Redesigning a two-helix face against a bacterial response regulator

The target is a response regulator transcription factor from a Betaproteobacteria bacterium, possibly a single domain of the full protein. Proteins of this family typically take a phosphoryl signal from a sensor kinase and change gene expression in response.

Target sequence: MNMSDKGGQRYAERTDDIFSVLKRNSAKDSLTRHVQPAHQLRVLLIEDSPIIRSRLVEALSEIANVEVTGQAENESDALVLLRQHKWDAVVLDLQLRGGTGLGVLKGIGGTRSPGAKVIVFTNYAFPQYRDRSLSLGADYFFDKAREFHRVREVLEDMAKETSGLH

The binder is a 74-residue helical miniprotein.

Starting design: MLSEEERKRLRNRLISELLKSAEPKVKRNMSSKEGREEADDSFLEIIAKALRKLENYSNEEDIKEAVKGIYKQL

Backbone model:
Amino acid sequence: MNMSDKGGQRYAERTDDIFSVLKRNSAKDSLTRHVQPAHQLRVLLIEDSPIIRSRLVEALSEIANVEVTGQAENESDALVLLRQHKWDAVVLDLQLRGGTGLGVLKGIGGTRSPGAKVIVFTNYAFPQYRDRSLSLGADYFFDKAREFHRVREVLEDMAKETSGLH
Amino acid sequence: MLSEEERKRLRNRLISELLKSAEPKVKRNMSSKEGREEADDSFLEIIAKALRKLENYSNEEDIKEAVKGIYKQL
């Protein structure tokens, strides 16, 4: 998978906040959704704001061959979700009610399938949070205010890679 | 009064300084790798709670005083 071929998208989206990005992702050709029984990349979303969570579900579900198959708003529910559902990616905010996303990262441990990705997507974009998140097993750390396009790119690449195996 | 963008920059600068200056204070009494990791996680949790509280302040001096109070808790 070529993750390095993404410079043009990043230029176009470098100053966007999450609300601007979510508004632009609302238009979609519905006819293509009925054509193929393709493998859906299963994404779990861990976000405590109901408004942001609903908008993220909509935006993520508009990514081709990606489905949000579970949601949680706090650490304990997230850990139950991660242990009891099959998942290909988790999108995780560090700012959670009743705990932190760091606690979720610590608890993922042995529940993670090979090839599954952990994407931290948070407003807490400080080096200390990034470094600790990566050391706890996060594969990506993206700034929620600026980098939804990078989340989309990772999930698109994963979905293509899964389809290309068959 | 500070604009919203100026408040964000002030908060981020002060929190970055707090993260840098308080890290040695939190870690120095830990002798094991697991103890040091737990101290790191406790420290980051305290800072995350502080970030939520700092969003309630609108002027520079209140933000600075709130950050000083957070540092004393560490």
């Amino acid at each position: 998978m070529n993750m390095s071929d993404k410079g043009g998208q990043r230029y176009a989206e470098r100053t966007d906040d999450i609300f601007s990005v979510l508004k632009r992702n609302s238009a979609k050709d519905s006819l293509t959704r009925h054509v193929q029984p393709a493998h859906q990349l299963r994404v779990l979303l861990i976000e405590d704001s109901p408004i942001i969570r609903s908008r993220l579900v909509e935006a993520l579900s508009e990514i081709a061959n990606v489905e949000v198959t579970g949601q949680a708003e706090n650490e304990s529910d997230a850990l139950v979700l991660l242990r009891q559902h099959k998942w290909d990616a988790v999108v995780l905010d560090l700012q959670l009610r009743g705990g932190t996303g760091l606690g979720v990262l610590k608890g993922i441990g042995g529940t993670r399938s090979p090839g599954a990705k952990v994407i931290v997507f948070t407003n807490y974009a400080f080096p200390q949070y990034r470094d600790r998140s990566l050391s706890l097993g996060a594969d990506y750390f993206f700034d929620k205010a600026r980098e939804f396009h990078r989340v989309r790119e990772v999930l698109e690449d994963m979905a293509k890679e899964t389809s290309g195996l068959h | 009064m500070l604009s919203e963008e100026e408040r964000k920059r002030l908060r981020n600068r002060l929190i970055s300084e707090l993260l840098k200056s308080a890290e040695p204070k939190v870690k120095r009494n830990m002798s094991s790798k697991e103890g040091r990791e737990e101290a790191d996680d406790s420290f980051l949790e305290i800072i995350a709670k502080a970030l939520r509280k700092l969003e309630n302040y609108s002027n520079e001096e209140d933000i600075k005083e709130a950050v000083k109070g957070i540092y004393k808790q560490l």

Two of the binder's helices face the target. On helix 1, N12, I15 and L19 rest against the target's F126, with L19 also touching its Q128. On helix 2, D41 forms salt bridges with the target's K106 and R132, while L44 sits against its L102, Y129 and R132. A48 meets the target's Y124, and its backbone hydrogen-bonds to Y124 and Y129. Further along, L51 covers Y124 and F126, and R52 reaches Q95 and the backbone of L96. The site is thus a greasy, aromatic surface with positive charge at one side.

All structures and effects described here were computed, the effects from interface scores; nothing was measured in the lab. Each mutant is compared with the current lead, the best design up to that point.

The first mutant carries three helix 2 substitutions, E37Y, D41E and A48F. It is predicted to bind worse than the starting design, which stays the lead. E37 had rested on the target's R132, D41 had bridged its K106 and R132, and A48 had touched its Y124. The model gives no trustworthy placement for the new side chains, so the contacts can't say which change hurts.

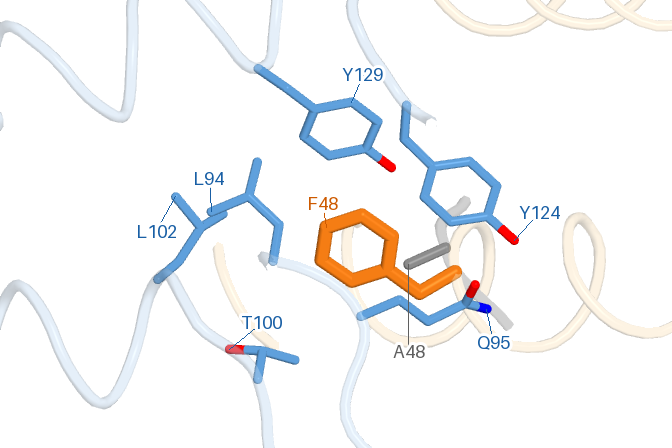
A48F on the binder, with the old side chain in gray, the new one in orange and target residues including Y124, Y129 and L102 in blue. In every panel, a dashed line is a polar contact in that particular model; the description keeps to bonds found in a majority of the models.

Next come L44R, A48M and L51M, all on helix 2. Predicted affinity decreases, and the starting design remains the lead. L44 had been lying against the target's L102 and Y129, next to R132. A likely problem is that arginine brings positive charge close to the target's own R132. The mutant's pose is too uncertain to confirm this, or to separate the two methionines' effects.

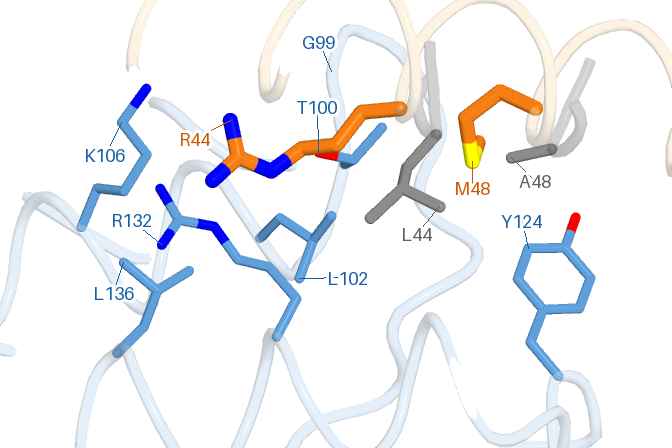
L44R and A48M modelled onto the earlier design's pose, near the target's L102, K106, Y124 and R132.

On helix 1, another mutant combines N12Y with L19N. It is expected to reduce affinity, so neither substitution is kept. N12 had touched the target's F126, and L19 had covered F126 and Q128. Asparagine is polar and probably a poorer partner for an aromatic ring than leucine. What tyrosine does at position 12 is unclear, since the interface isn't confidently modelled.

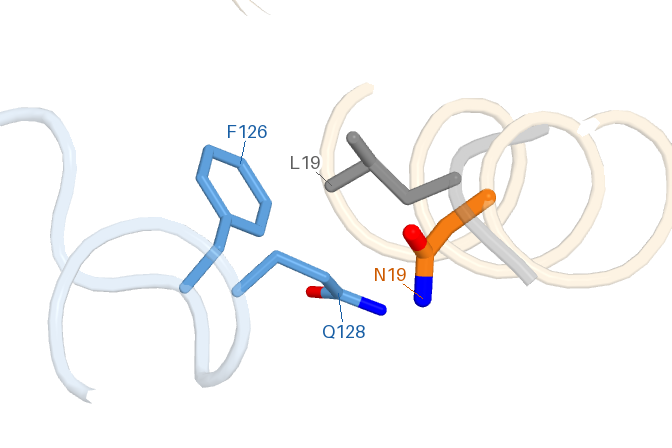
L19N modelled onto the earlier design's pose, beside the target's F126 and Q128.

S16F, L44E and I47Q span both helices. This mutant, too, is predicted to bind worse than the starting design, which is retained. S16 and I47 had only grazed the target, at F126 and Y129 respectively, whereas L44 held a central place against L102, Y129 and R132. Glutamate might have been drawn to the target's R132, but its charge probably sits badly against L102. No reliable contacts are available for the new residues.

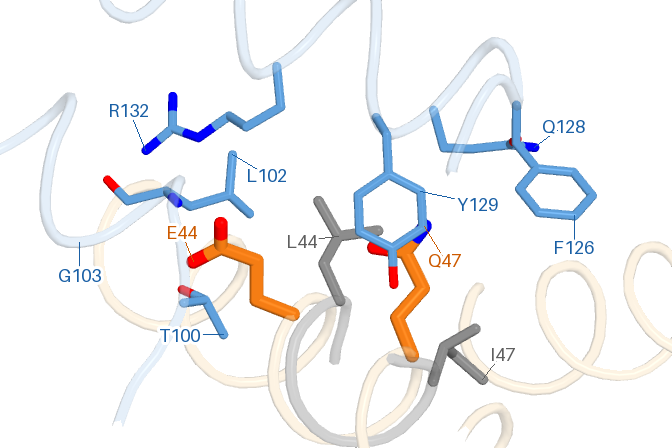
L44E and I47Q modelled onto the earlier design's pose, near the target's L102, Y129 and R132.

The following mutant has N12L and I15V on helix 1 and A48L on helix 2. Predicted affinity increases by a large margin, and all three substitutions are carried forward in a new lead. L12 now covers the target's Y124 as well as F126, and V15 keeps its hold on F126. L48 gives up alanine's backbone hydrogen bonds but packs against the target's L94, T100, L102 and Y129. The larger nonpolar side chains at 12 and 48 plausibly suit this greasy surface, though the three changes were not tested apart.

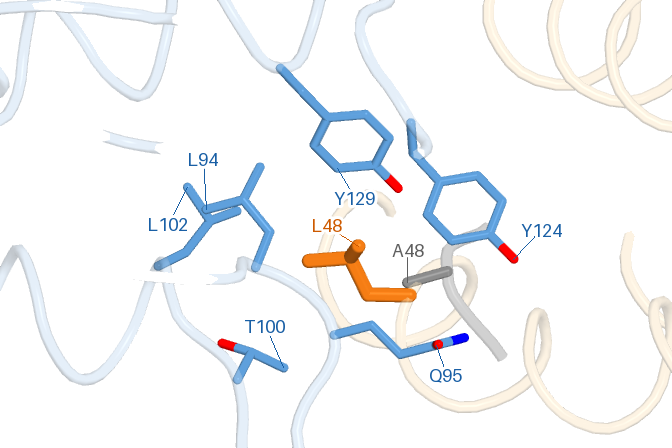
A48L, with the target's L94, T100, L102 and Y129 among the residues drawn.

I47N and L48I then alter two neighbours on helix 2. The mutant is predicted to bind far worse, and the lead is unchanged. Yet N47 gains packing and a backbone hydrogen bond to the target's Y129, and I48 keeps most of leucine's neighbours, exchanging T100 for Q95. Binder residues K8 and R11 also pick up contacts with the target's Y124. The contacts don't explain so large a drop.

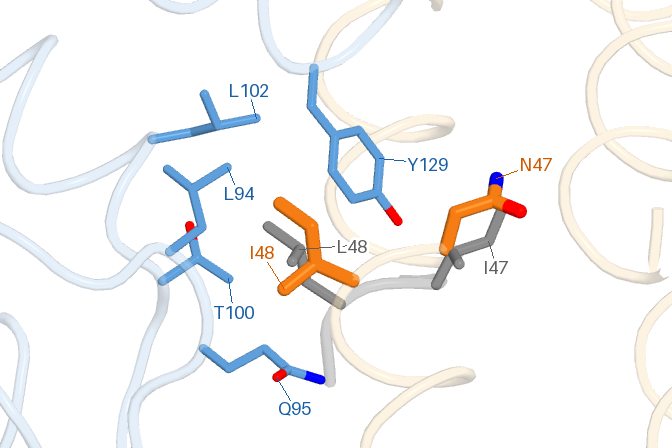
L48I and I47N, near the target's L94, Q95, L102 and Y129.

L12I, L19A and L48V change three nonpolar residues of the current lead to other nonpolar ones. The combination is expected to reduce affinity, and the lead stands. The binder shifts on the target. I12 only brushes F126, A19 has no steady contact, and V48 loses L94, T100 and L102 while touching F126 and Y129. New salt bridges from E5 to the target's R146 and K8 to its D143 don't make up for it. Alanine and valine are smaller than leucine, which probably leaves less surface buried.

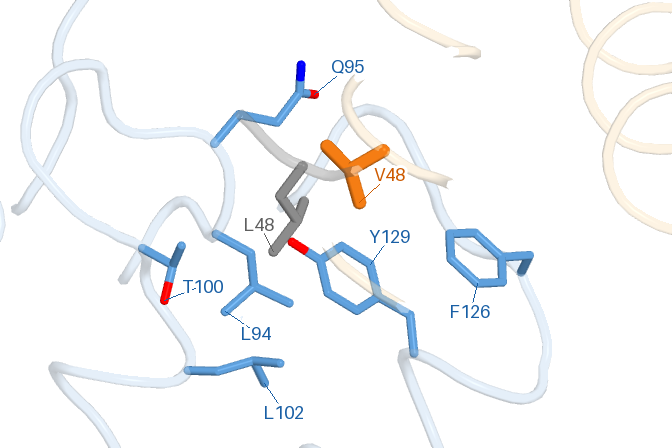
L48V, with the target's L94, T100, L102, F126 and Y129 among the residues drawn.

L12A, L44M and L48D make up the next mutant. Predicted affinity falls steeply, and the lead is kept. The pose moves again. A12 touches the target's N123 and Y124 but not F126, while M44 reaches Q128 and Y129 but loses L102, R132 and the backbone hydrogen bond. D48 hydrogen-bonds to T100 and Y129, yet a charged group beside L102 is probably costly. The trio doesn't show whether methionine at 44 is harmful by itself.

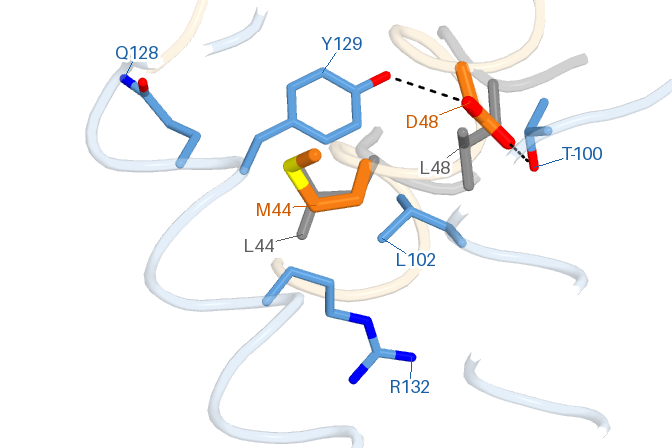
L48D and L44M, with the old binder laid onto the new pose, near the target's T100, L102, Q128 and Y129.

With K20N, D41W and L48R, one substitution falls on helix 1 and two on helix 2. The mutant is predicted to bind far worse, leaving the lead as it was. K20 had barely met the target's Q128, but D41 had held salt bridges with K106 and R132. Tryptophan has no negative charge with which to replace them, a probable part of the loss. The new interface isn't modelled with confidence, so arginine's share at position 48 stays open.

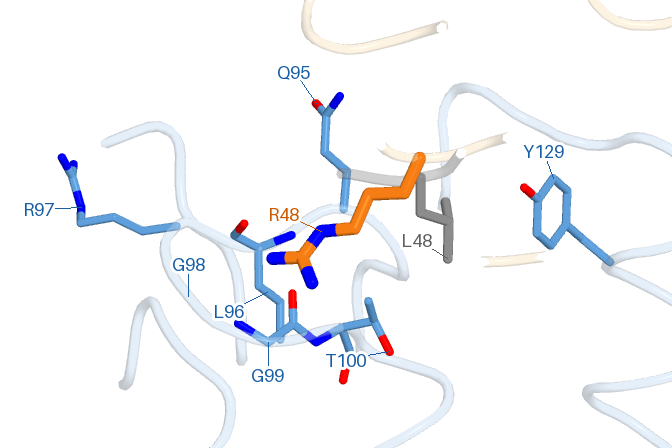
L48R modelled onto the earlier design's pose, near the target's R97, G99, T100 and Y129.

L19F, E45I and L48Q are tried together. This mutant is expected to bind less tightly than the lead, which is not replaced. F19 keeps all of leucine's contacts with the target's F126, Q128 and Y129. I45 loses glutamate's hydrogen bond to T100 and its packing on L102. Q48 gains hydrogen bonds around L94, Q95 and Y129 but drops T100 and L102. Glutamine's polarity is a plausible mismatch there, though E45I may matter just as much.

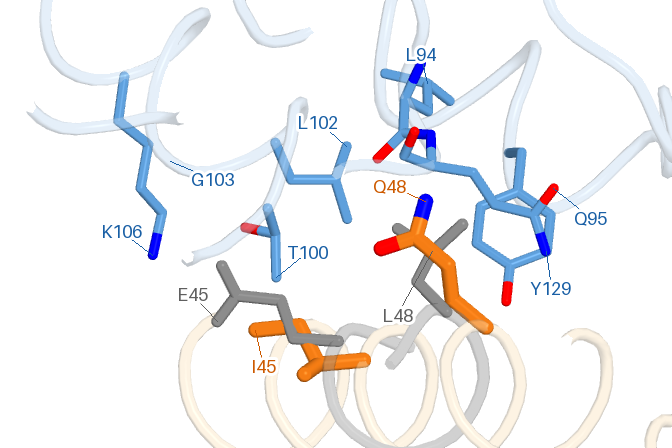
L48Q and E45I, with the target's L94, Q95, T100, L102 and Y129 among the residues drawn.

D41L, E45L and E55I replace three acidic residues on helix 2 with nonpolar ones. Predicted affinity drops sharply, and the lead survives. D41 had bridged the target's K106 and R132, E45 had hydrogen-bonded to T100, and E55 to Y124. Leucine cannot form salt bridges with K106 and R132, which likely accounts for some of the loss. The new side chains have no dependable placement.

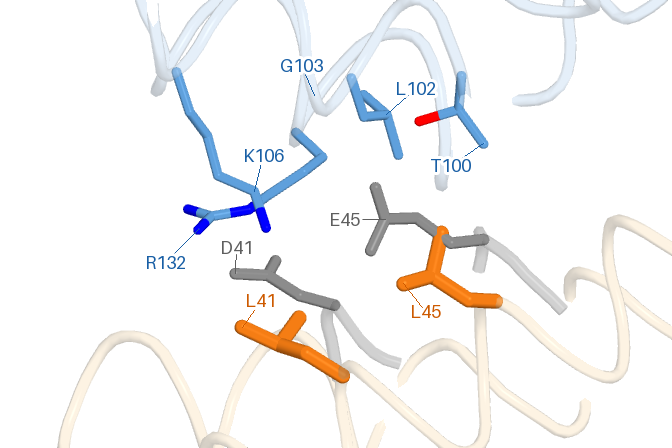
E45L and D41L modelled onto the earlier design's pose, near the target's T100, L102, K106 and R132.

Another mutant pairs L12F on helix 1 with L44D and K49Y on helix 2. It is predicted to bind much worse, and none of its changes is adopted. In the lead, L12 covers the target's Y124 and F126, L44 covers L102, Y129 and R132, and K49 lies along G99 and T100. Aspartate probably fits poorly against L102, as a charged side chain facing a nonpolar one. With the pose unsettled, phenylalanine and tyrosine can't be judged separately.

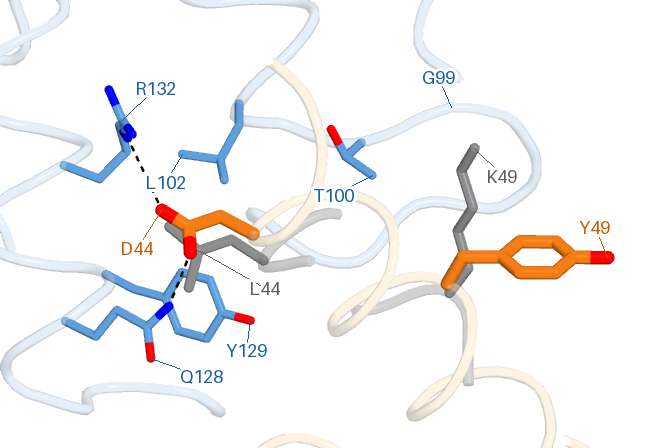
L44D and K49Y, with the target's G99, T100, L102, Y129 and R132 among the residues drawn.

D41E, L44F and L51H all lie on helix 2. The mutant is expected to reduce affinity greatly, so the lead holds. E41 keeps its salt bridge with the target's K106 but loses the one with R132, which may be part of the cost. F44 retains leucine's contacts and adds Q128, and H51 adds a hydrogen bond to Y124. Nearby, K49 loses its contact with G99. These modest losses don't fully explain the size of the drop.

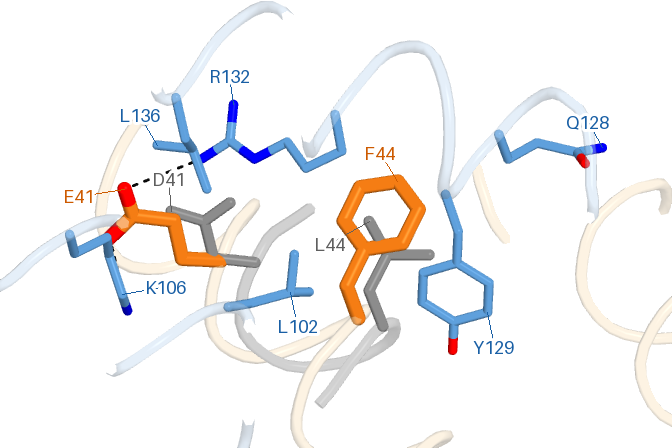
L44F and D41E, near the target's L102, K106, Q128, Y129 and R132.

L48F, L51I and R52H follow, again on helix 2. Predicted affinity decreases, and the lead stays in place. F48 extends to the target's Q95 and Y124 but leaves L102, while I51 still touches Y124. H52 contacts Q95, R97 and the backbone of L96, but R52's salt bridge with the target's D48 is gone. Losing that charge pairing is a reasonable suspect, though not the only one.

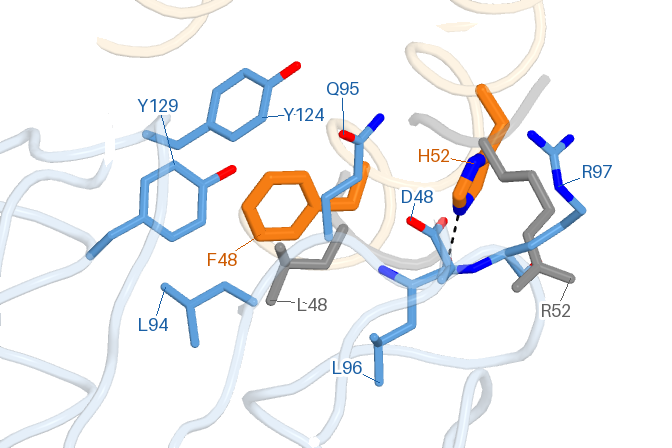
L48F and R52H, with the old binder laid onto the new pose, near the target's D48, L94, Q95, Y124 and Y129.

The next mutant joins D40M and L51A, both on helix 2. It is predicted to bind better, and both substitutions enter the new lead. Residue 40 has no steady contact with the target before or after. A51 still touches the target's Y124 despite its smaller size, while V15 newly reaches Y124, L12 reaches N123 and E23 hydrogen-bonds to Q128. Perhaps the smaller residue lets its neighbours settle more closely around Y124, but D40M can't be ruled out as the source.

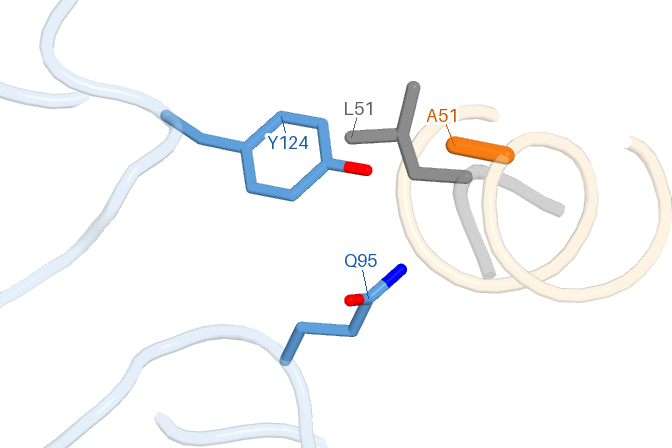
L51A, near the target's Q95 and Y124.

M1P, L44M and E55Q are added to this lead. The mutant is expected to enhance affinity, and all three changes are carried forward. M44 keeps every contact L44 had, with Q128, Y129 and R132, including the backbone hydrogen bond to Y129. Both are nonpolar and similar in size, which fits the easy exchange. Q55 grazes Q95 and Y124, P1 touches nothing, and K8 gains a hydrogen bond to the target's N123. Which change brings the benefit is unknown.

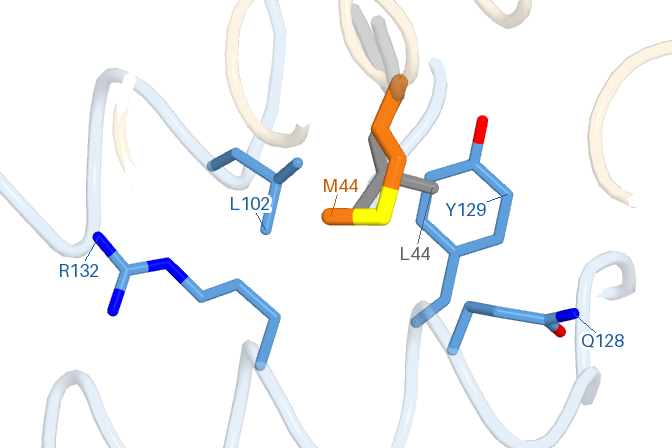
L44M, near the target's L102, Q128, Y129 and R132.

E5A and K20P both fall on helix 1. Together they are predicted to bind worse than the lead, which is left unchanged. Neither original side chain touches the target steadily. A5 doesn't either, and P20 merely brushes Q128. The contacts offer no explanation.

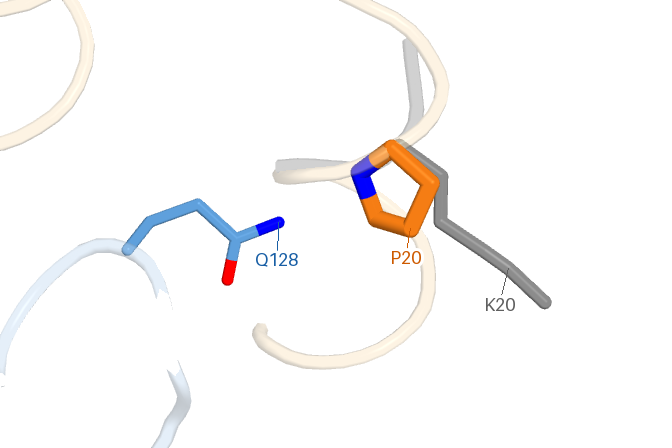
K20P, near the target's Q128.

N56K on helix 2 and G69K on helix 3 both add positive charge. Predicted affinity decreases, and the lead remains. Neither lysine reaches the target, but elsewhere K8 loses the target's N123 and L12 loses Y124. Why such distant changes would do this isn't evident from the model.

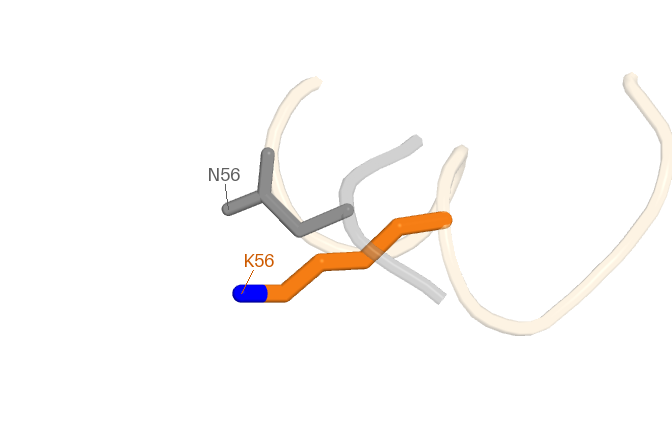
N56K, with no target residue close enough to be drawn.

S16A and K20P form another helix 1 pair. Predicted affinity is essentially unchanged, so the lead is not replaced. A16 rests on the target's F126 just as S16 did, and P20 makes no steady contact. E23 loses its hydrogen bond to Q128, apparently without much consequence. Serine and alanine are both small, which may be why either is tolerated.

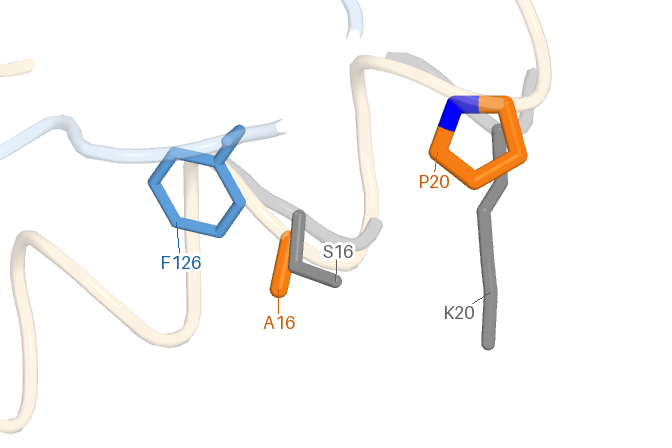
S16A and K20P, near the target's F126.

The best design overall is therefore the lead that includes M1P, L44M and E55Q. Relative to the start it carries eight substitutions: M1P, N12L, I15V, D40M, L44M, A48L, L51A and E55Q. It is predicted to bind far better than the starting design, through a confidently modelled interface.

Final design: PLSEEERKRLRLRLVSELLKSAEPKVKRNMSSKEGREEAMDSFMEIILKAARKLQNYSNEEDIKEAVKGIYKQL

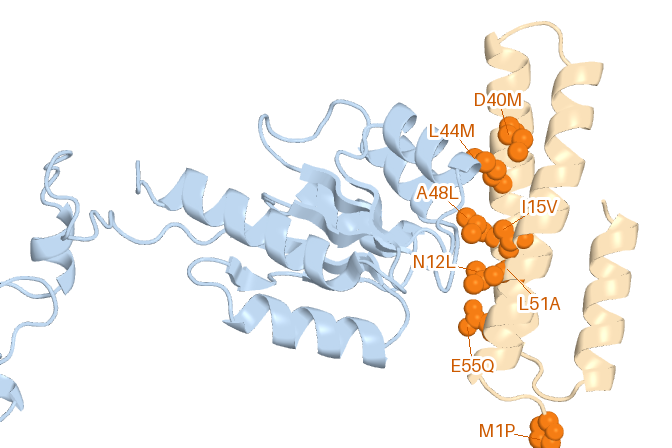
The whole final complex, with the target in pale blue, the binder in pale orange and the side chains that differ from the start as orange spheres.

What does this target want from a binder? The predictions favor a nonpolar strip on two helices, flanked by well-placed charges. On helix 1, L12, V15 and L19 cover the target's Y124 and F126, with L19 also reaching Q128 and Y129. Leucine is the best residue seen at 12 and 19. Mutants with alanine, isoleucine or phenylalanine at 12, or asparagine, alanine or phenylalanine at 19, all fell behind, though always with other changes present.

On helix 2, position 48 faces L94, T100, Y124 and Y129, and leucine is favored there. Charged and polar replacements lost, but so did isoleucine, valine and phenylalanine, so being nonpolar isn't enough; shape seems to matter too. Position 44, against Q128, Y129 and R132, accepts leucine or methionine, while mutants with acidic residues, arginine or phenylalanine did worse. At 51, beside Y124, small alanine appears in the better design, whereas methionine, histidine and isoleucine came with losses.

Charge matters at the edges. D41 pairs with the target's K106 and R132, and every mutant that changed it, even to glutamate, lost ground. E45 pairs with K106 and packs on T100 and L102, and R52 pairs with D48; both are best kept. The predictions advise against placing charge in the nonpolar strip, stripping acids from the side facing K106 and R132, or assuming that a bulkier side chain or an extra hydrogen bond will help. Because substitutions were always made in groups, these remain leanings about each position, not settled rules.